# Antibody Fv mutations against a Methanocella putative gamma-glutamylcyclotransferase

The target is a putative gamma-glutamylcyclotransferase from Methanocella, possibly a single domain of it. Its binding site combines helical surface with neighbouring loops and a short stretch of strand. All structures and binding outcomes described here are computed, not measured.

Target sequence: MSGISSDVFNVFVYGTLMDRARLNSLIKRIPEMHPAKVSGYRQFYDESVGYQNAERDEGSSIRGVLLSGITAQELRTLDHYEGIGEGLYRRVKVRAFTLDKKSWAEAFMYVKN

Starting Fv: VH: DVQLQESGPGLVKPSQSLSLTCSVTGYSGTSGALWNWIRQFPGNKLEWMGYINYEGSTLYNPSLKNRVSITRDTSKNQFFLKLNSVTAEDTARYYCTRLQLGKAYWGQGTLVTVSA VL: DIVMTQSQKFMSTSVGDRVSITCKASQNVAKRLAWYQQKPGQSPKLLIYSASTRYTGVPDRFTGSGSGTDFTLTINNMKSEDLADYFCQQLVGLNRTFGAGTKLELK

Co-folded model of the target and the binder:
Amino acid sequence: MSGISSDVFNVFVYGTLMDRARLNSLIKRIPEMHPAKVSGYRQFYDESVGYQNAERDEGSSIRGVLLSGITAQELRTLDHYEGIGEGLYRRVKVRAFTLDKKSWAEAFMYVKN
Amino acid sequence: DVQLQESGPGLVKPSQSLSLTCSVTGYSGTSGALWNWIRQFPGNKLEWMGYINYEGSTLYNPSLKNRVSITRDTSKNQFFLKLNSVTAEDTARYYCTRLQLGKAYWGQGTLVTVSA
Amino acid sequence: DIVMTQSQKFMSTSVGDRVSITCKASQNVAKRLAWYQQKPGQSPKLLIYSASTRYTGVPDRFTGSGSGTDFTLTINNMKSEDLADYFCQQLVGLNRTFGAGTKLELK
């Protein structure tokens, strides 16, 4: 980990990862957070996992939060929380529009697997 | 299909390191596979210790206080557990497992006793 | 860590019975809960994931229910091959913790 990558990532979240206490318990800090929107997806309550989920749906959008400055290690921790290995969610690339900065950013998002 | 088998010393002295090998048969180069170590104590309690993924990245149980490391040797289709500074409380049956997309495979487990 | 409590350490039952094994989480885990079966001398095997979804090959007599903090594994029409230890596991915390297990025995 140390000295391998200096890259940082954006992660768009719309469920439990919007909670600051949850983020702090997972990655030991509260990252920079911006209200944001992702188009082309719809949010729904997924009975099979007991959480909010997302799937592609042209014409729909999801309002949530963009987490910026996420390190590679922190991303691995978020993947673990989202149960990527258990097949609970999958991580995709999206474009998010920050509502406070009025700008587009590339981001990762967790969606229905 | 994928099969896993644990091996290593069955007896380790306190304060030394516990080292185990998981030998994997079958090809498993798919994205998303996690190679875990899980242990079962006397009295049946199970504890997840950590994993290594197909890219070599690791994530560990925070309660093991950085005593654990997991590595791999892709040329031998093996991955390894090292647990430092062991005490009698580390006596357990150690399993290696593979988790991918909800599918779970477990080795047979190997008993490790920590005793003077 | 999220503590998983299986208050019944062992249960006596008979073939043909309906058996319910409980598991309680110290905080909300929604439906991110798995059940494992472990027979003597064997490694654990996944039975149920996502609280209620049966793993491939698991008989219909095994059902999982619950959400949040209270979960139940029910075995309908119990068979002798179902005598085992049963463990729950939560998948919310970084440390994926297990319950201490419930041993199912014949009367």
């Amino acid at each position: 980990m140390s000295g391998i990558s200096s890259d940082v990532f954006n992660v768009f979240v719309y469920g439990t990862l919007m909670d600051r206490a949850r983020l702090n318990s997972l990655i030991k800090r509260i990252p920079e957070m911006h209200p944001a929107k992702v188009s082309g997806y719809r949010q729904f309550y997924d009975e099979s996992v007991g959480y909010q989920n997302a799937e592609r749906d042209e014409g729909s959008s999801i309002r949530g939060v963009l987490l910026s400055g996420i390190t590679a290690q922190e991303l691995r921790t978020l993947d673990h929380y989202e149960g990527i290995g258990e097949g609970l969610y999958r991580r995709v690339k999206v474009r998010a529009f920050t509502l406070d900065k009025k700008s587009w950013a590339e981001a990762f998002m967790y969606v229905k697997n | 299909d994928v099969q896993l088998q644990e091996s290593g010393p069955g007896l380790v002295k306190p304060s030394q390191s516990l080292s185990l090998t998981c030998s994997v048969t079958g090809y498993s180069g798919t994205s998303g596979a996690l190679w875990n170590w899980i242990r079962q104590f006397p009295g049946n309690k199970l504890e997840w210790m950590g994993y290594i993924n197909y890219e070599g990245s690791t994530l560990y149980n925070p309660s093991l206080k950085n005593r654990v490391s997991i590595t791999r040797d892709t040329s031998k289709n093996q991955f390894f557990l090292k647990l430092n500074s062991v005490t009698a409380e580390d006596t357990a049956r150690y399993y290696c497992t593979r988790l991918q997309l909800g599918k779970a495979y477990w080795g047979q487990g190997t008993l490790v006793t920590v005793s003077a | 860590d999220i503590v998983m409590t299986q208050s019944q350490k062992f249960m006596s039952t008979s073939v043909g019975d309906r058996v319910s094994i409980t598991c309680k989480a110290s905080q909300n885990v929604a439906k991110r809960l798995a059940w494992y079966q472990q027979k003597p001398g064997q490694s654990p095997k996944l039975l149920i994931y996502s609280a209620s979804t049966r793993y491939t090959g698991v008989p219909d007599r095994f059902t999982g229910s619950g959400s949040g903090t209270d979960f139940t594994l029910t075995i309908n029409n119990m068979k002798s091959e179902d005598l085992a230890d049963y463990f729950c596991q939560q998948l919310v915390g970084l440390n994926r913790t297990f319950g201490a297990g419930t041993k199912l025995e014949l009367k």

Binder residues are labelled HC (heavy chain) or LC (light chain), and unlabelled residues belong to the target. Numbering is sequential along each chain and follows no antibody scheme. Each variant is built on the running best, initially the starting Fv, and compared with it.

## HC L99H

HC Leu99, in CDR-H3, rests against Gly85 and Glu86. In the L99H variant, the predicted interaction with the target is roughly preserved, and the running best is unchanged. Histidine only grazes Gly85, and LC Leu94 loses its contact with Thr77. The leucine's packing therefore seems to contribute little.

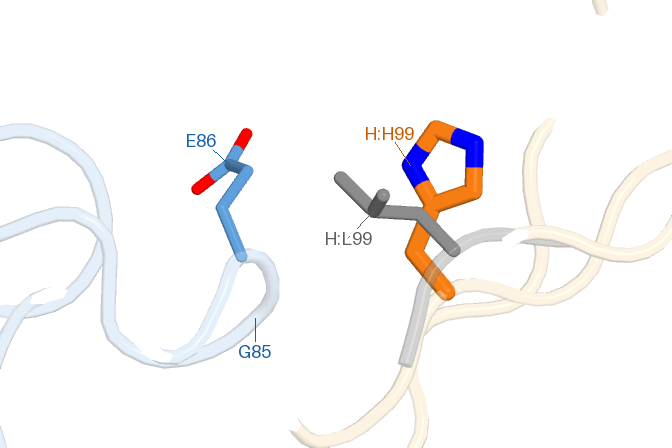
HC L99H beside Gly85 and Glu86, with the old side chain gray, the new one orange and target residues blue. The close-ups each come from a single predicted structure, whose polar contacts are dashed; the text follows the consensus of the predictions, so the two can differ.

## HC L99T, LC A30N and LC L94T

HC Leu99 contacts Gly85 and Glu86, while LC Ala30 lies against Gly50 and Tyr51. LC Leu94 touches Leu26, Thr77 and His80, and its backbone hydrogen-bonds to His80. Predicted affinity for the triple variant goes down. No reliable bound structure emerges. All three replacements are more polar, but their effects cannot be separated.

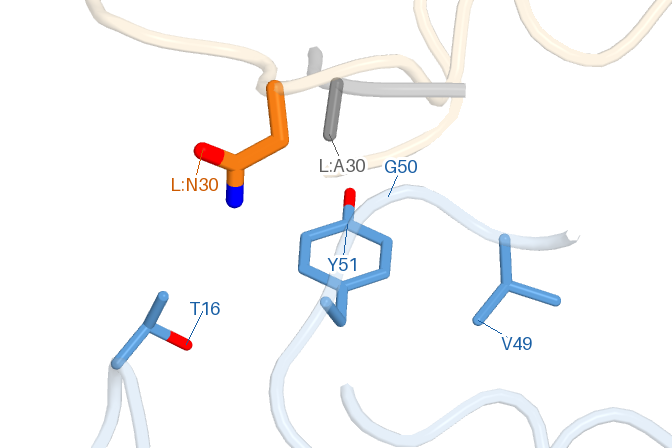
LC A30N with Thr16, Val49, Gly50 and Tyr51.

## HC S57K

HC Ser57, in CDR-H2, sits against Arg76. The modelled consequence of S57K is weakened binding. The variant's placement is uncertain, so its contacts are unknown. A long, positively charged lysine may crowd or repel the arginine.

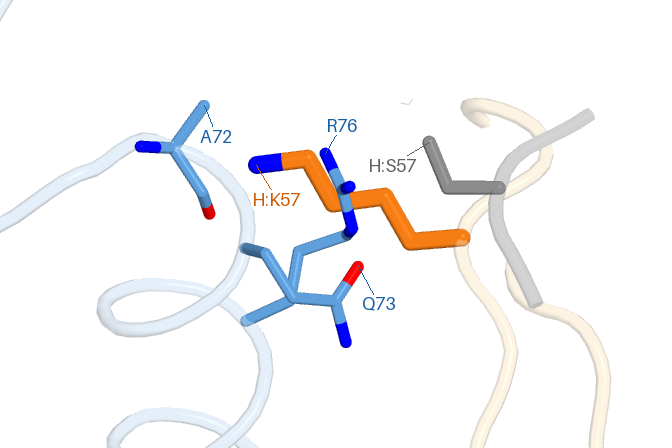
HC S57K laid onto the earlier design's pose, near Ala72, Gln73 and Arg76.

## HC Y51N

HC Tyr51, also in CDR-H2, both lies against His80 and hydrogen-bonds to it. Computed scoring of Y51N places it far below the running best. The model finds no dependable binding geometry. Asparagine can form hydrogen bonds, but probably lacks the reach and ring surface with which tyrosine holds the histidine.

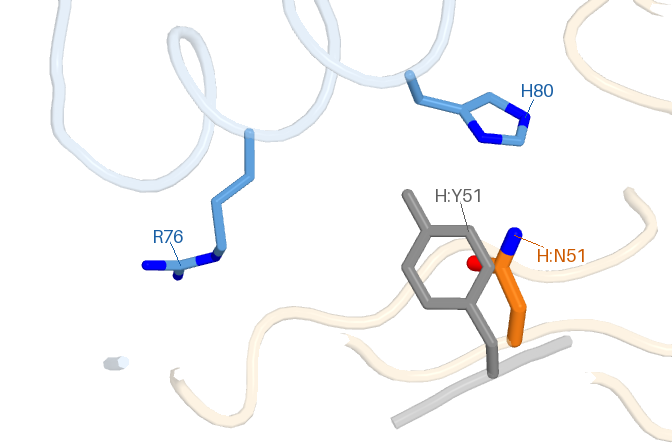
HC Y51N superimposed on the earlier design's pose, with Arg76 and His80.

## LC K31L

LC Lys31, in CDR-L1, hydrogen-bonds to the Glu47 backbone and meets Val49 through both packing and a backbone-to-backbone hydrogen bond. In the K31L variant, the predicted interaction is weakened. Its bound arrangement is unresolved. Leucine has no side-chain hydrogen-bond donor, so loss of the link to Glu47 is a plausible cause.

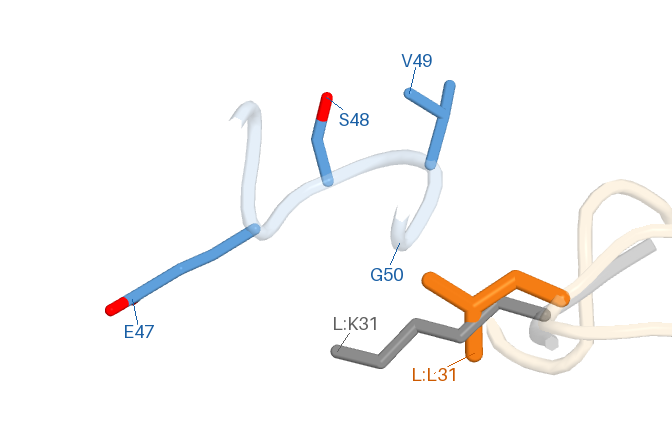
LC K31L alongside Glu47, Ser48, Val49 and Gly50.

## HC N53P, LC A30F and LC S50H

HC Asn53 has no consistent target contact, LC Ala30 touches Gly50 and Tyr51, and LC Ser50 just brushes Ser48. Predicted affinity for this variant goes up, and all three mutations enter the running best.

LC Phe30 reaches Thr16 and Arg22 as well as Tyr51. LC His50 lightly touches Ser48, Val49 and Leu88, while HC Pro53 makes no lasting contact. Around Glu86, HC Leu34 and HC Gln100 gain packing, and the backbone hydrogen bond passes from HC Gly102 to HC Leu101. HC Leu99 loses both its contacts. The phenylalanine's wider coverage may help, but no mutation can be credited individually.

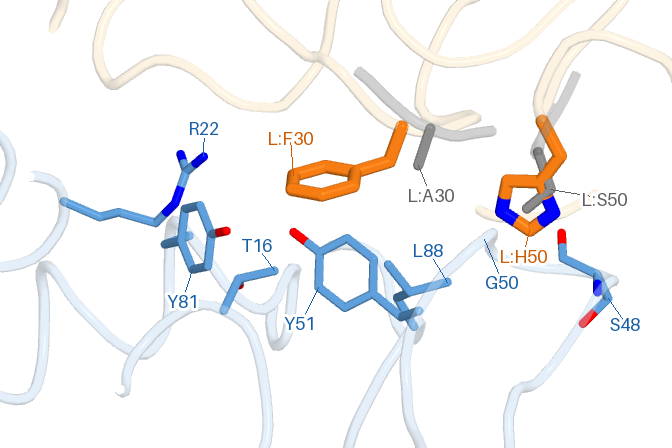
LC A30F and LC S50H among Thr16, Arg22, Ser48, Tyr51 and Leu88.

## HC Y51V, HC S57G and HC L101G

HC Tyr51 holds His80 and HC Ser57 touches Arg76. HC Leu101 contacts Leu88 and forms a backbone hydrogen bond with Glu86. The expected consequence of the three mutations is greatly weakened binding. The complex cannot be modelled with confidence. Every side chain shrinks, and the glycines may loosen their loops. Given the Y51N result, losing the tyrosine could account for much of the drop.

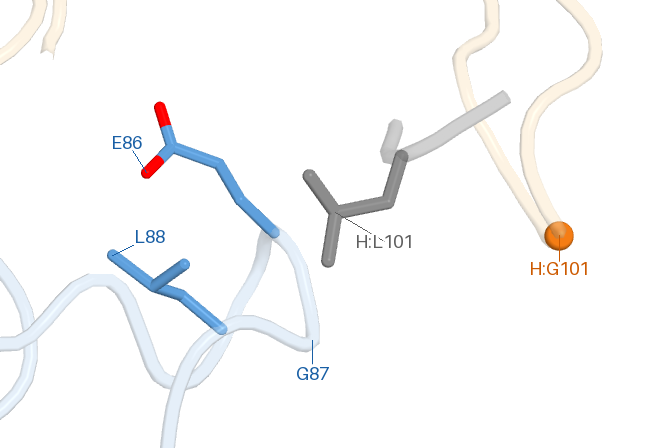
HC L101G overlaid on the earlier design's pose, beside Glu86, Gly87 and Leu88.

## HC L59F

HC Leu59, in CDR-H2, lies against Arg76 and His80. Computed scoring of L59F places it far above the running best, which it replaces. Phenylalanine keeps both contacts and adds Thr77, and LC Leu94 also regains Thr77. The broad, flat ring probably covers this helical face more completely than leucine does.

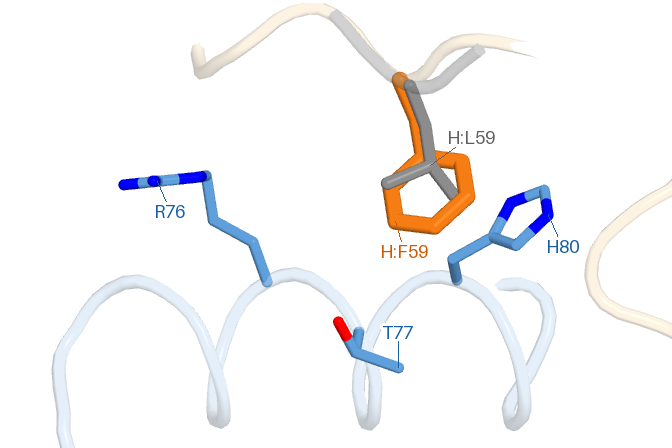
HC L59F with Arg76, Thr77 and His80.

## LC L94S

LC Leu94, in CDR-L3, nestles against Leu26, Thr77 and His80, with a backbone hydrogen bond to His80. In the L94S variant, the modelled interaction is sharply weakened. Serine keeps the hydrogen bond but loses all three packing contacts, although HC Leu101 gains one with Glu86. This patch appears to need a sizeable nonpolar side chain.

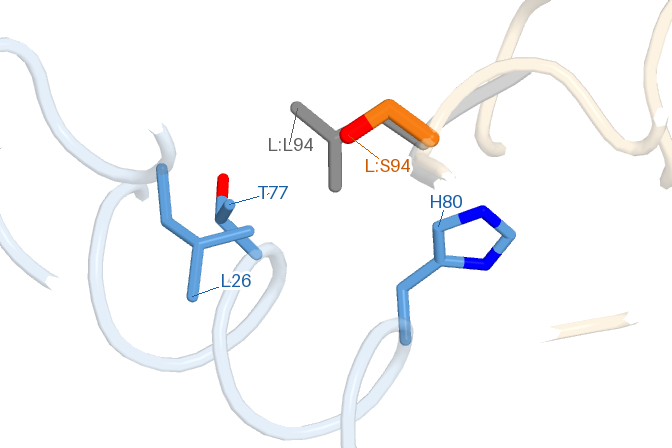
LC L94S with Leu26, Thr77 and His80.

## HC S57T, LC K31Q and LC H50R

HC Ser57 touches Arg76, and LC His50 rests on Leu88. LC Lys31 runs along Ser48, Val49 and Gly50, hydrogen-bonding to the Glu47 and Val49 backbones. Predicted affinity for this combination goes down. HC Thr57 retains Arg76, but LC Gln31 keeps only Gly50, and LC Arg50 trades Leu88 for a glancing contact with Ser48. The lost light-chain contacts are the likelier cause.

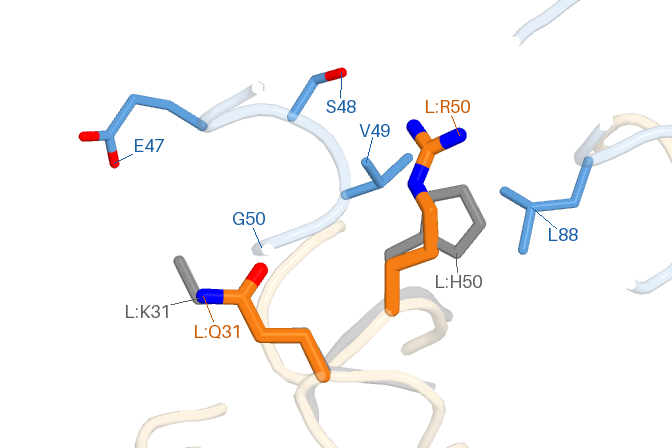
LC K31Q and LC H50R near Glu47, Ser48, Val49, Gly50 and Leu88.

## HC F59Y

HC Phe59 spans Arg76, Thr77 and His80. The predicted consequence of F59Y is essentially preserved binding, and the running best keeps phenylalanine. Tyrosine contacts Thr77 and His80 but not Arg76. The ring seems to be what matters, with no evident benefit from the hydroxyl.

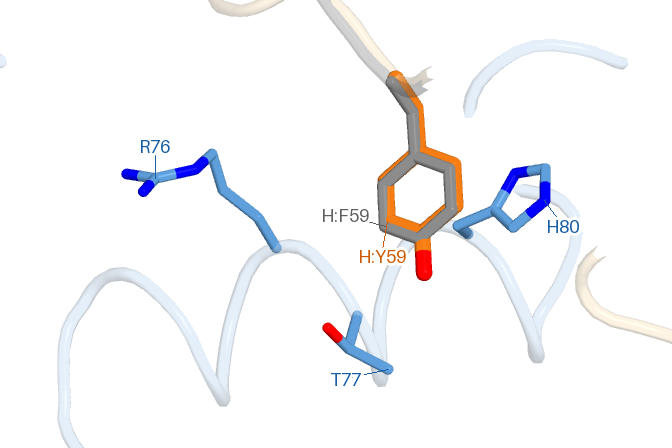
HC F59Y with Arg76, Thr77 and His80.

## LC L94P

LC Leu94 packs against Leu26, Thr77 and His80 and hydrogen-bonds to His80 through its backbone. Computed scoring of L94P places it below the running best. Like serine, proline retains only the hydrogen bond. Nonpolar character alone appears insufficient, probably because the compact ring lacks leucine's reach.

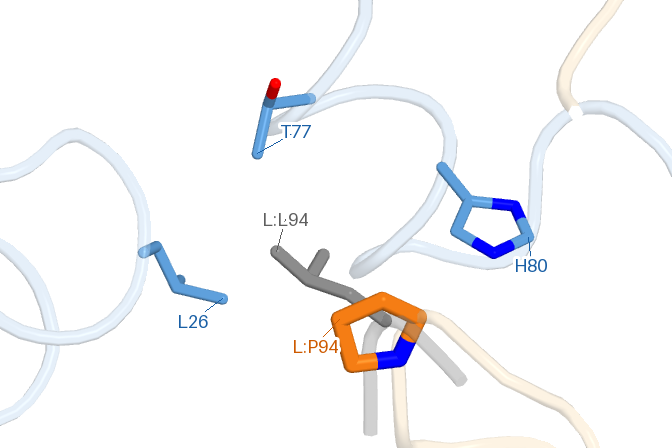
LC L94P with Leu26, Thr77 and His80.

## LC R96M

LC Arg96, in CDR-L3, forms a salt bridge with Glu86, lies against His80 and hydrogen-bonds to that residue's backbone and side chain. In the R96M variant, the predicted interaction is weakened.

Methionine keeps only the packing. Among other shifts, LC Arg32 gives up a hydrogen bond to Tyr51 and pairs with Glu86, while LC Leu94 loses Thr77. The rearrangement apparently cannot replace a single charged group that links His80 and Glu86.

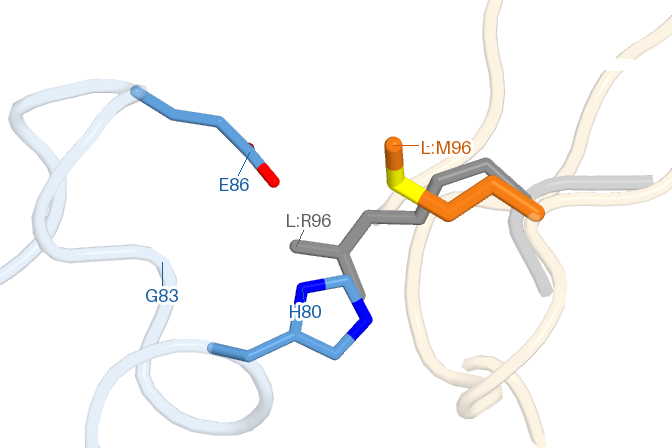
LC R96M with His80, Gly83 and Glu86.

## HC L34M, HC Y51W and LC F30L

HC Leu34 touches Gly85, HC Tyr51 holds His80, and LC Phe30 here covers Thr16, Gly50 and Tyr51. Predicted affinity for this variant falls steeply.

HC Met34 still meets Gly85, and HC Trp51 keeps both interactions with His80 while adding Gly85. LC Leu30 retains only Thr16. LC Arg32 gains a salt bridge with Glu82, but hydrogen bonds to the Glu47, Gly85 and Glu86 backbones disappear. Reduced coverage by LC Leu30 and displacement by the bulky tryptophan are both possible causes.

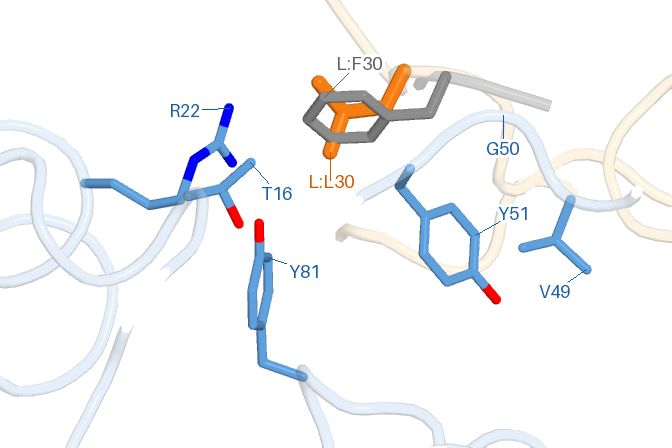
LC F30L with Thr16, Arg22, Val49, Gly50, Tyr51 and Tyr81.

## HC Y51K, LC K31R and LC L94P

HC Tyr51 engages His80, LC Lys31 follows the stretch from Glu47 to Gly50, and LC Leu94 contacts Leu26, Thr77 and His80. The modelled consequence of these mutations is much weaker binding.

HC Lys51 keeps its His80 interactions and adds a hydrogen bond to the Ile84 backbone and a salt bridge with Glu86. LC Arg31 retains both hydrogen bonds but loses Ser48 and Gly50. LC Pro94 again loses its packing, and CDR-H3 loses its hydrogen bonds to Gly85 and Glu86. The drop exceeds that of L94P alone, suggesting a further cost from one or both of the other mutations despite the new polar contacts.

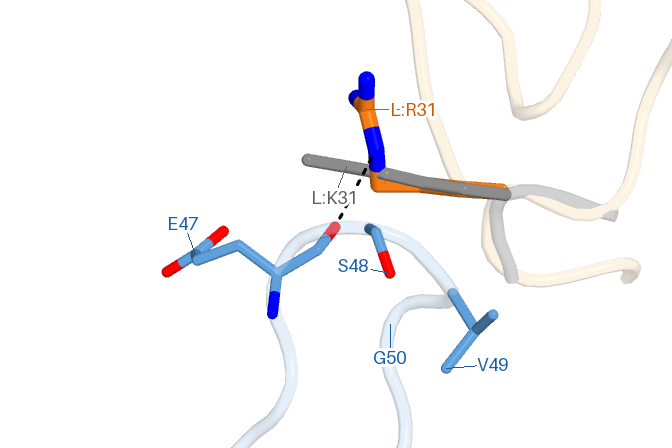
LC K31R alongside Glu47, Ser48, Val49 and Gly50.

## HC L101V

HC Leu101, in CDR-H3, now contacts the target only through its backbone hydrogen bond with Glu86. Computed scoring of L101V places it above the running best, and the mutation is retained. Valine keeps the bond and adds packing against Gly87. Its shorter, beta-branched side chain may fit this loop more closely or steady the backbone.

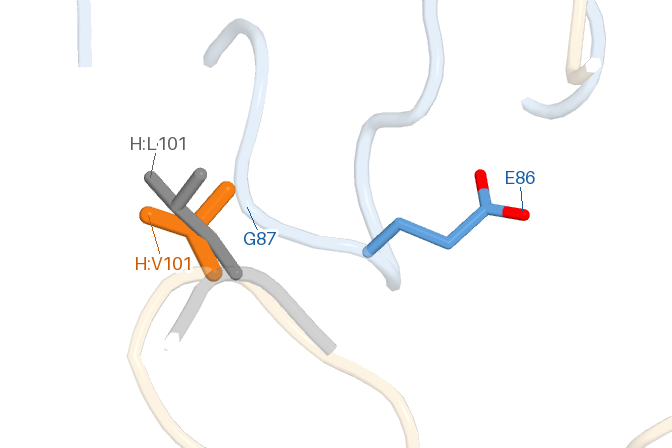
HC L101V with Glu86 and Gly87.

## The resulting design

The L101V variant is the overall best, carrying HC N53P, L59F and L101V together with LC A30F and S50H. It is predicted to bind far better than the starting Fv, with a confidently modelled interface.

Final Fv: VH: DVQLQESGPGLVKPSQSLSLTCSVTGYSGTSGALWNWIRQFPGNKLEWMGYIPYEGSTFYNPSLKNRVSITRDTSKNQFFLKLNSVTAEDTARYYCTRLQVGKAYWGQGTLVTVSA VL: DIVMTQSQKFMSTSVGDRVSITCKASQNVFKRLAWYQQKPGQSPKLLIYHASTRYTGVPDRFTGSGSGTDFTLTINNMKSEDLADYFCQQLVGLNRTFGAGTKLELK

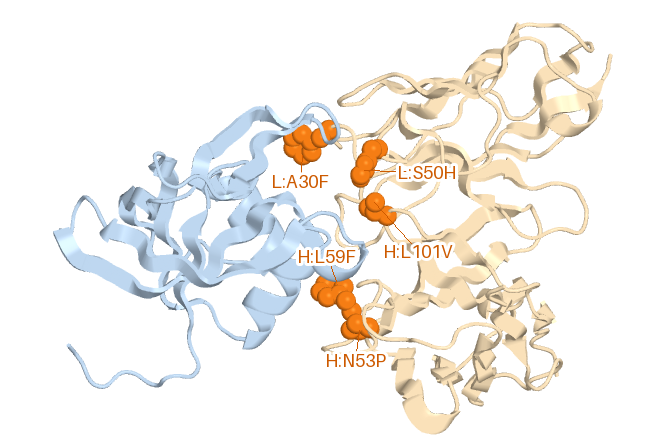
The final complex, with the target pale blue, the binder pale orange and side chains that differ from the start as orange spheres.

## What the predictions favor

The interface centres on His80 and its helix. The predictions favor tyrosine at HC 51 for packing and hydrogen bonding, and phenylalanine or tyrosine at HC 59 to cover Thr77 and His80. They also favor leucine at LC 94 to reach Leu26, and arginine at LC 96 to link His80 with Glu86.

At the edges, they favor lysine at LC 31 for the Glu47 loop and valine at HC 101 beside Gly87. Phenylalanine at LC 30, histidine at LC 50 and proline at HC 53 are supported only as a group. HC 99 tolerates histidine in the starting Fv.

The changes to avoid are shortening LC Leu94, substituting nonpolar residues for LC Lys31 or LC Arg96, and placing lysine at HC 57 beside Arg76. Every variant lacking HC Tyr51 is also predicted to bind much more weakly, although only asparagine is tested alone.